# Mutational analysis of a nanobody designed against a Streptomyces peptidoglycan-binding protein

The target is a peptidoglycan-binding domain-containing protein from Streptomyces, possibly a single domain of it.

Target sequence: MNTGLGPAGSVDDAPVLARGDRGNNVLDLQRRLRTAGIGTAPLDGVYGQPTEAAVQNYQALRGIRTDPSGVYGPDTRAVLEAET

Starting nanobody, numbered sequentially rather than by an antibody scheme: QVQLQESGGGVVGPGGSLRLACAFSGRTSSIVALAWFRQTPGEERDFVAAIFLESGRTSYGDFVEGRFTITRDNAKNTVNLQMNFLKPEDTADYYCAALVRLGPYSYEFYWGQGTQVTVSS

Computed backbone of the complex, before any changes:
Amino acid sequence: MNTGLGPAGSVDDAPVLARGDRGNNVLDLQRRLRTAGIGTAPLDGVYGQPTEAAVQNYQALRGIRTDPSGVYGPDTRAVLEAET
Amino acid sequence: QVQLQESGGGVVGPGGSLRLACAFSGRTSSIVALAWFRQTPGEERDFVAAIFLESGRTSYGDFVEGRFTITRDNAKNTVNLQMNFLKPEDTADYYCAALVRLGPYSYEFYWGQGTQVTVSS
């Protein structure tokens, strides 16, 4: 069993979030994107098209290429959590 | 519709400095972020720097290592990239980009044509 929620560098067991996901993890993402100043994803806990586009734009503006475009993977999470 | 025009590229020796400028026009009130990217032949575009207009927050690619500074001049509708301590590895086409809000959930990047920076002895 991996350690659960920890500092940004220990998020290996944190979920990958993508189009179609929902819940408190998605809401946390949406809040962090707003704090980071990237567009306006709705604060609805639903990983819809607007949230996917916001993640794509964040990845482009941070130079993240190691997660799929529009997918909130471990590299995107690490960068976003470090600055929010 | 946002138009972007880069300038300030050129040839400089290692350790030198250049200042790139990007003039933007059109529906500028819809711009949410301004950025610089670079591209070398055979490579994908690489992130250099961004500034977010609402927060004023800036961001830099890891390779920048404190050598470049992005700034905005609202009076002139420009975003600038001051590049210091240039290395041969910084040789690339540099592109200005704007992230533009087109609707409540619709955003689009607009790109300039690029300006060449060459760092050689």
């Amino acid at each position: 069993m991996n350690t659960g929620l920890g500092p940004a560098g220990s998020v290996d067991d944190a979920p990958v979030l993508a189009r179609g996901d929902r819940g408190n993890n998605v809401l946390d993402l949406q809040r962090r994107l707003r704090t980071a100043g990237i567009g306006t994803a709705p604060l609805d806990g639903v990983y819809g098209q607007p949230t996917e586009a916001a993640v794509q734009n964040y990845q482009a503006l941070r130079g993240i290429r190691t997660d799929p475009s529009g997918v909130y993977g471990p590299d995107t999470r690490a960068v976003l959590e470090a600055e929010t | 519709q946002v138009q972007l025009q880069e300038s300030g590229g050129g040839v400089v020796g290692p350790g030198g400095s250049l200042r790139l400028a990007c003039a933007f026009s059109g529906r500028t009130s819809s711009i949410v972020a301004l950025a610089w990217f670079r591209q070398t032949p055979g490579e994908e575009r690489d992130f250099v720097a961004a500034i977010f207009l609402e927060s004023g927050r800036t961001s830099y690619g890891d390779f920048v290592e404190g050598r470049f500074t992005i700034t905005r001049d609202n009076a002139k509708n420009t975003v600038n990239l001051q590049m210091n301590f240039l290395k041969p590895e910084d040789t690339a086409d540099y592109y200005c980009a704007a992230l533009v809000r087109l609707g409540p959930y619709s955003y689009e990047f607009y790109w300039g044509q690029g300006t060449q920076v060459t760092v050689s002895s």

All structures and binding effects described here are computed predictions, not experimental measurements.

## 1. Y107M

The first design replaces Tyr107 in the binder's CDR3 with methionine; the tyrosine's contacts are unknown because the starting nanobody cannot be placed reliably on the target. The modelled interface improves, and this design becomes the running best. Met107 rests against target Ile38 and Thr40, suggesting that a flexible, nonpolar side chain fits this loop better than a rigid ring.

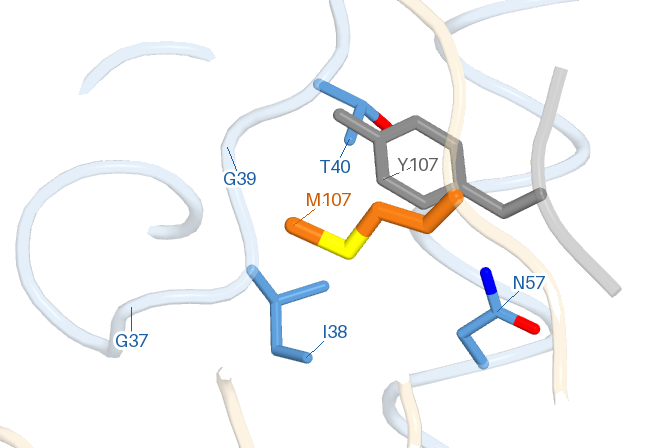
Y107M near target Gly37, Ile38, Gly39, Thr40 and Asn57, with the old side chain gray, the new one orange and target residues blue. In every panel, a dashed line is a polar contact in that particular model; the text follows the consensus of the predictions, so the two can differ.

## 2. R57K/Y105G

In the running best, Arg57 of CDR2 forms a salt bridge with target Glu83 and lies near the like-charged target Arg62, while Tyr105 of CDR3 covers target Ala41 and Pro42. With lysine and glycine in their places, predicted affinity decreases sharply, and the pair is dropped. No dependable binding mode remains. Loss of the ring is a plausible cause, although the two mutations are not separated here.

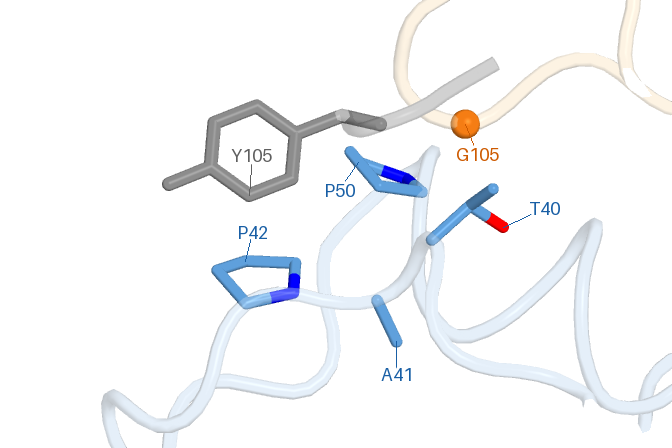
Y105G with target Thr40, Ala41, Pro42 and Pro50.

## 3. S59R

Binder Ser59, in CDR2, hydrogen-bonds to the backbone of target Leu61 and contacts Arg62. The modelled interaction gets weaker with arginine, so serine stays. Arg59 gains a salt bridge to target Glu83 but lies against the positive Arg62. Elsewhere, binder Phe37 and Phe109 gain contact with target Ala60 and Asn57, respectively, while binder Ala50 leaves Leu61. Charge repulsion and the lost hydrogen bond may outweigh the gains.

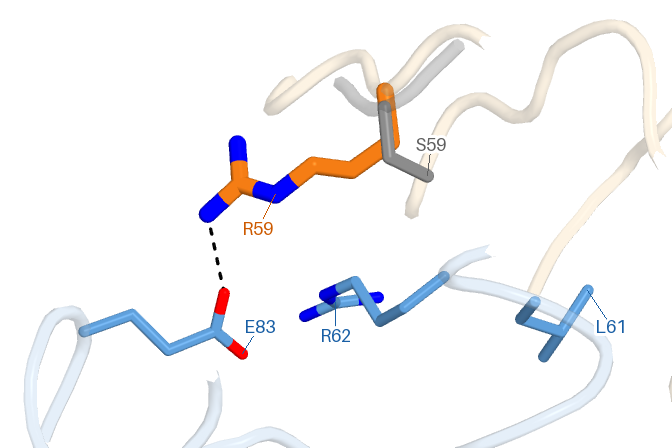
S59R with target Leu61, Arg62 and Glu83.

## 4. R57G

This mutation removes the CDR2 side chain that pairs with target Glu83 near Arg62. Predicted affinity is essentially unchanged, and the running best keeps its arginine. Gly57 makes no lasting contact, and binder Ala33 loses its packing against target Leu61. Relief of the repulsion from Arg62 may offset the missing salt bridge.

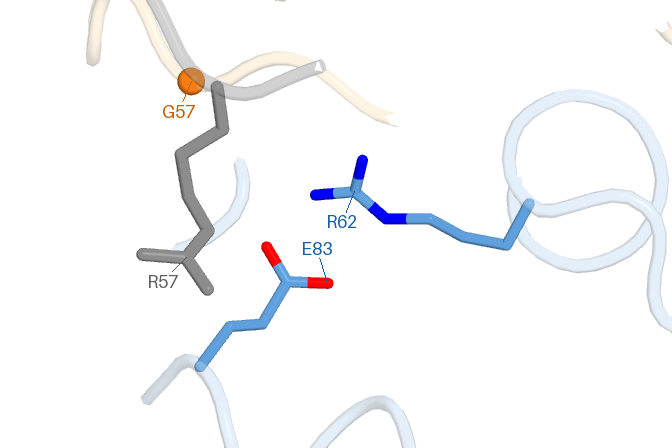
R57G with target Arg62 and Glu83.

## 5. R57Y/Y105D

Tyrosine replaces binder Arg57, the partner of target Glu83, and aspartate replaces binder Tyr105, which lies on target Ala41 and Pro42. The modelled interface deteriorates severely, and neither mutation is kept. The nanobody no longer has a well-defined placement. A short, charged side chain probably suits the nonpolar alanine and proline poorly, though Tyr57 may also contribute.

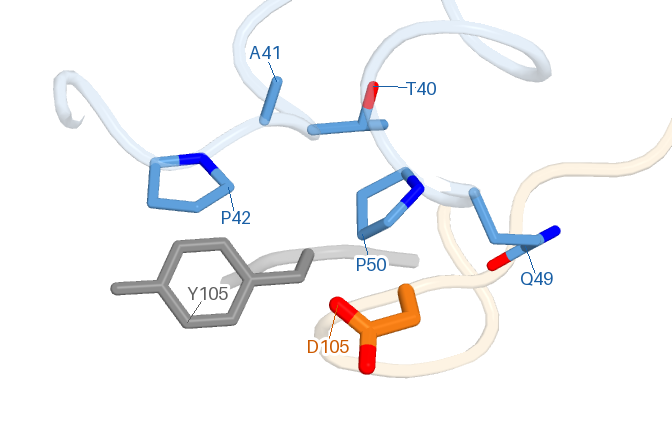
Y105D with target Thr40, Ala41, Pro42, Gln49 and Pro50.

## 6. P104Q

Pro104 in CDR3, which only grazes target Thr40, becomes glutamine. The modelled interaction is about as strong as before, and the running best stands. Gln104 brushes Thr40 just as lightly, so this position appears peripheral and the rigidity of proline seems dispensable.

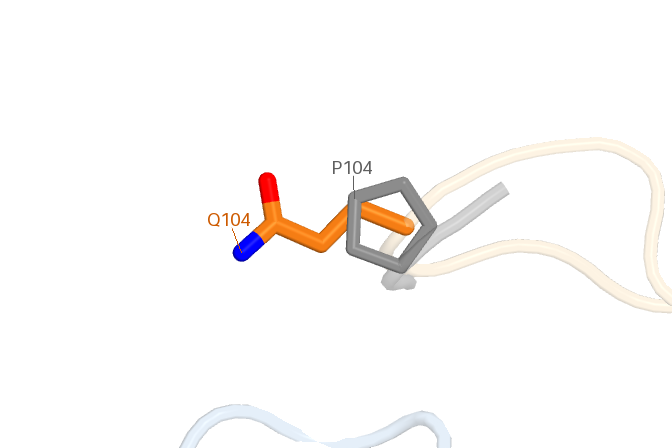
P104Q, with no target residue near enough to be drawn.

## 7. A33R

Ala33 in CDR1 sets its methyl group against target Leu61. The arginine design is expected to be a much weaker binder than the running best and is discarded. It yields no reliable complex, probably because a long, charged side chain cannot be accommodated beside this hydrophobic helix residue.

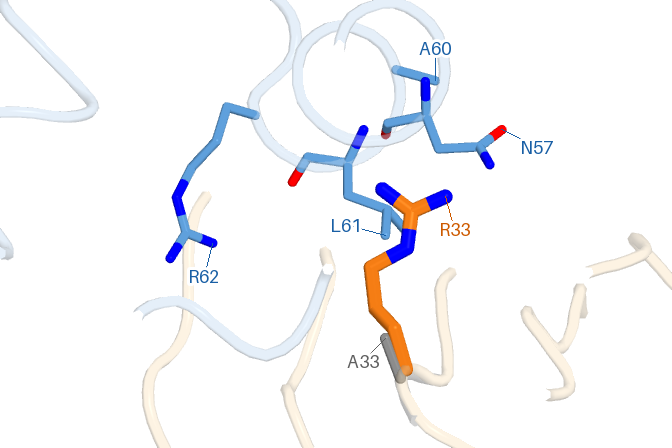
A33R overlaid on the earlier design's pose, with target Asn57, Ala60, Leu61 and Arg62.

## 8. L99H

Histidine replaces Leu99 of CDR3, which contacts target Asn57 and Leu61. Predicted affinity decreases steeply, and leucine is retained. The variant's position on the target is uncertain. A flat, polar ring may be unable to reproduce the fit of leucine against the helix.

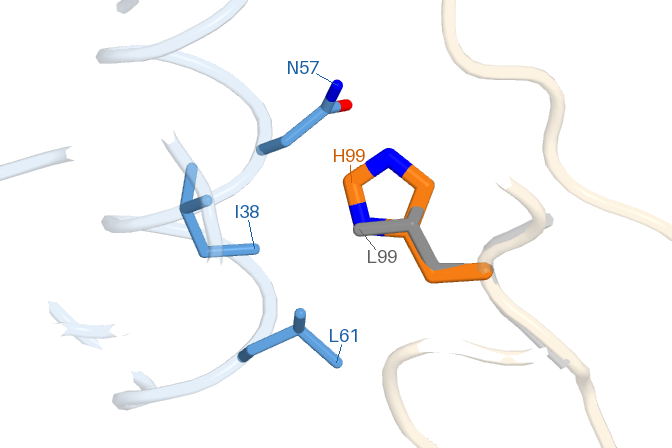
L99H overlaid on the earlier design's pose, with target Ile38, Asn57 and Leu61.

## 9. F52L/R57K

Two CDR2 residues change: Phe52, which touches target Ile38, Leu61 and Arg62, and Arg57, which pairs with target Glu83. The modelled interaction gets stronger, and both mutations join Y107M in the running best.

Leu52 contacts only Ile38, Lys57 scarcely reaches Glu83, and binder Ala50 loses its contact with Leu61. The reduced packing does not explain the gain. Removing a bulky ring or easing the repulsion from target Arg62 could help, but neither mutation can be credited alone.

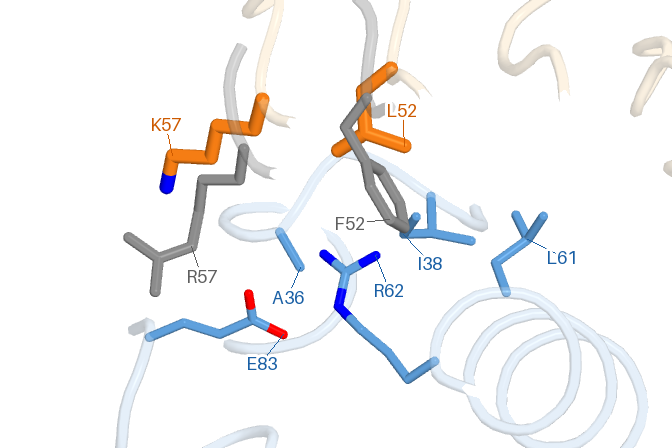
F52L/R57K with target Ala36, Ile38, Leu61, Arg62 and Glu83.

## 10. L99T

Binder Leu99, which now rests on target Asn57, becomes threonine. The modelled interface deteriorates markedly, so the mutation is set aside. No trustworthy binding mode emerges. Threonine and histidine differ in shape but are both more polar than leucine, which suggests that this position needs a hydrophobic side chain of about leucine's size.

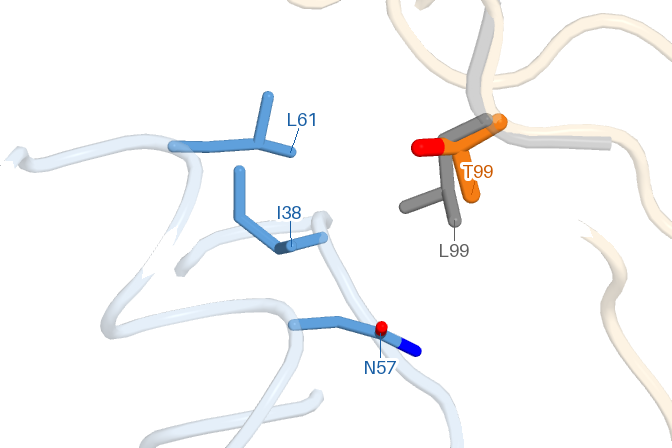
L99T overlaid on the earlier design's pose, with target Ile38, Asn57 and Leu61.

## 11. A33R/Y105G

This design enlarges binder Ala33, which touches target Leu61, and strips the side chain from binder Tyr105, which now spans target Ala41, Pro42 and Pro50. It is expected to be a far weaker binder and is not carried forward. The nanobody again lacks a clear placement. A33R alone has that effect in design 7, so the share due to Y105G cannot be judged.

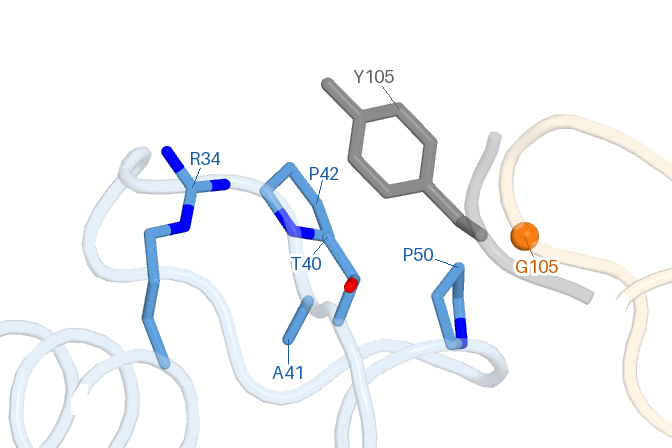
Y105G overlaid on the earlier design's pose, with target Arg34, Thr40, Ala41, Pro42 and Pro50.

## 12. Y105I

Isoleucine takes the place of the CDR3 tyrosine lying across target Ala41, Pro42 and Pro50. The modelled interaction gets much weaker, and Tyr105 stays. The nanobody shifts on the target, leaving Ile105 in only marginal contact with Thr40 and Pro42. Hydrophobicity alone therefore seems insufficient; a broad aromatic face, which commonly stacks well on proline, may be required.

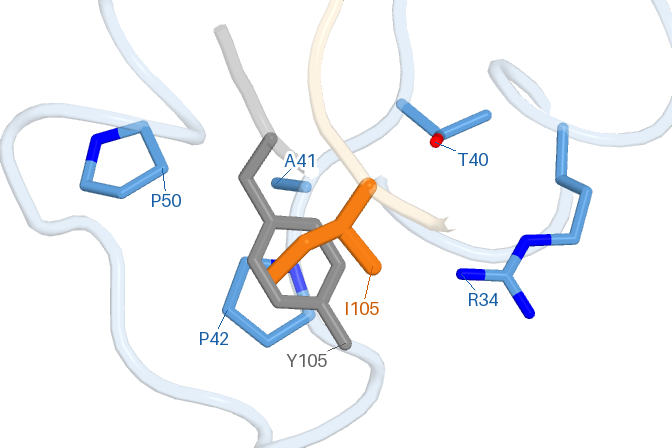
Y105I with target Arg34, Thr40, Ala41, Pro42 and Pro50.

## 13. R101P

Arg101 in CDR3 makes only glancing contact with target Thr40. With proline there, predicted affinity decreases, and the running best is unchanged. Pro101 has no persistent target contact, while binder Ala50 regains its packing against target Leu61. These small differences do not account for the decline, which may instead reflect the constraint proline places on the loop backbone.

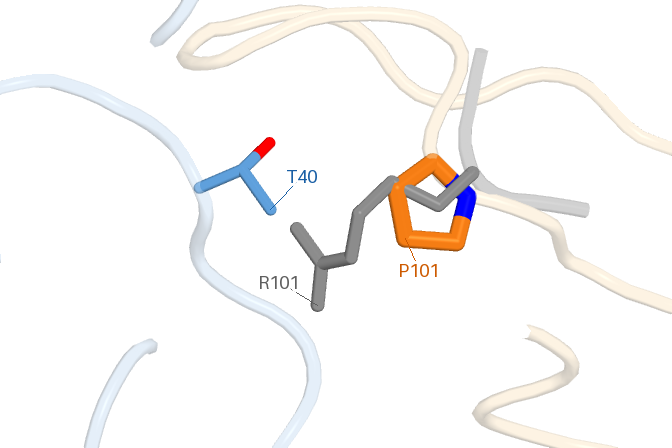
R101P with target Thr40.

## 14. Y105R

Binder Tyr105, on target Ala41, Pro42 and Pro50, is changed to arginine. The modelled interface deteriorates greatly, and the mutation is rejected. The complex cannot be modelled with confidence. Arginine has ample reach, but it is charged and lacks an aromatic ring, which fits the inference that this patch favors a neutral aromatic partner.

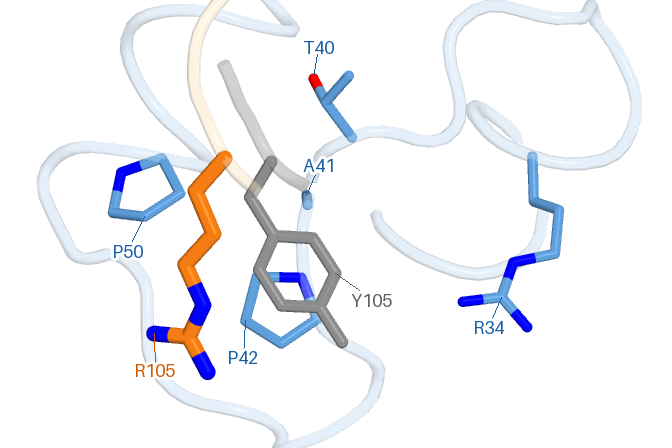
Y105R with target Arg34, Thr40, Ala41, Pro42 and Pro50.

## 15. L52Y

Leu52 in CDR2, which contacts target Ile38, becomes tyrosine. Predicted affinity decreases substantially, so the running best keeps leucine. Tyr52 touches target Leu61 as well as Ile38, and these contacts alone do not explain the loss. The rigid ring may crowd the site, or its hydroxyl may be costly to bury among nonpolar groups.

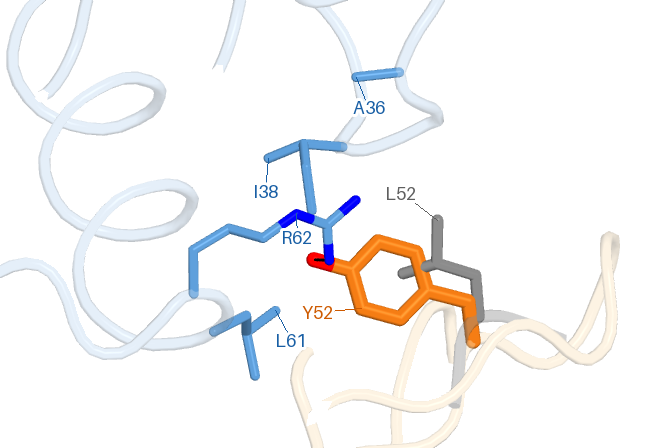
L52Y with target Ala36, Ile38, Leu61 and Arg62.

## 16. L52M

The same binder leucine, resting on target Ile38, is replaced by methionine. The modelled interaction gets much stronger, and this design becomes the running best. Met52 keeps Ile38 and also reaches target Gly37. Binder Lys57 settles against target Glu83, although binder Ser59 loses its hydrogen bond to the backbone of target Leu61. An unbranched, flexible chain probably follows the target loop more closely than leucine or an aromatic ring can.

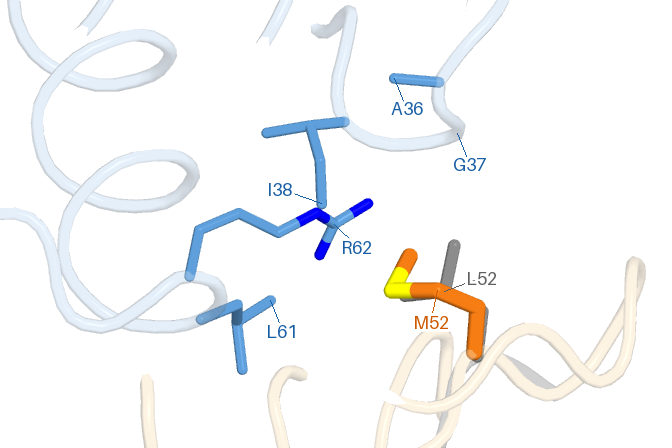
L52M with target Ala36, Gly37, Ile38, Leu61 and Arg62.

## The final design and what the target favors

Design 16 is the overall best. It carries F52M/R57K/Y107M relative to the start, has a confidently modelled interface and is expected to be a much stronger binder than the starting nanobody.

Final sequence: QVQLQESGGGVVGPGGSLRLACAFSGRTSSIVALAWFRQTPGEERDFVAAIMLESGKTSYGDFVEGRFTITRDNAKNTVNLQMNFLKPEDTADYYCAALVRLGPYSMEFYWGQGTQVTVSS

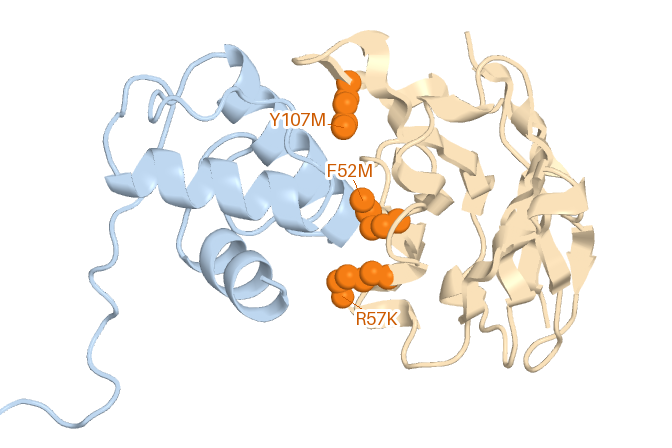
The final complex, with the target pale blue, the binder pale orange and the side chains that differ from the start as orange spheres.

The predictions favor flexible, nonpolar side chains against the target loop from Gly37 to Thr40, supplied by binder Met52 and Met107, which both contact Ile38. On the target patch formed by Ala41, Pro42 and Pro50, they favor binder Tyr105, probably for its aromatic face.

Along the target helix, the predictions favor a small residue at binder position 33, against Leu61, and leucine at position 99, against Asn57. Binder Phe109 covers target Asn57, Ala60 and Leu61, binder Phe47 covers target Leu61 to Gly63, and framework Glu44 and Asp46 form salt bridges with target Arg65. These phenylalanines and acidic residues are never mutated, so their importance is inferred from the modelled structure alone.

Binder positions 57 and 104 appear more tolerant. The predictions argue against arginine at binder position 33 or 59, tyrosine at 52, polar residues at 99, proline at 101 and loss of the ring at 105. Overall, they favor closely fitting, uncharged side chains at the core of the interface over added bulk or charge.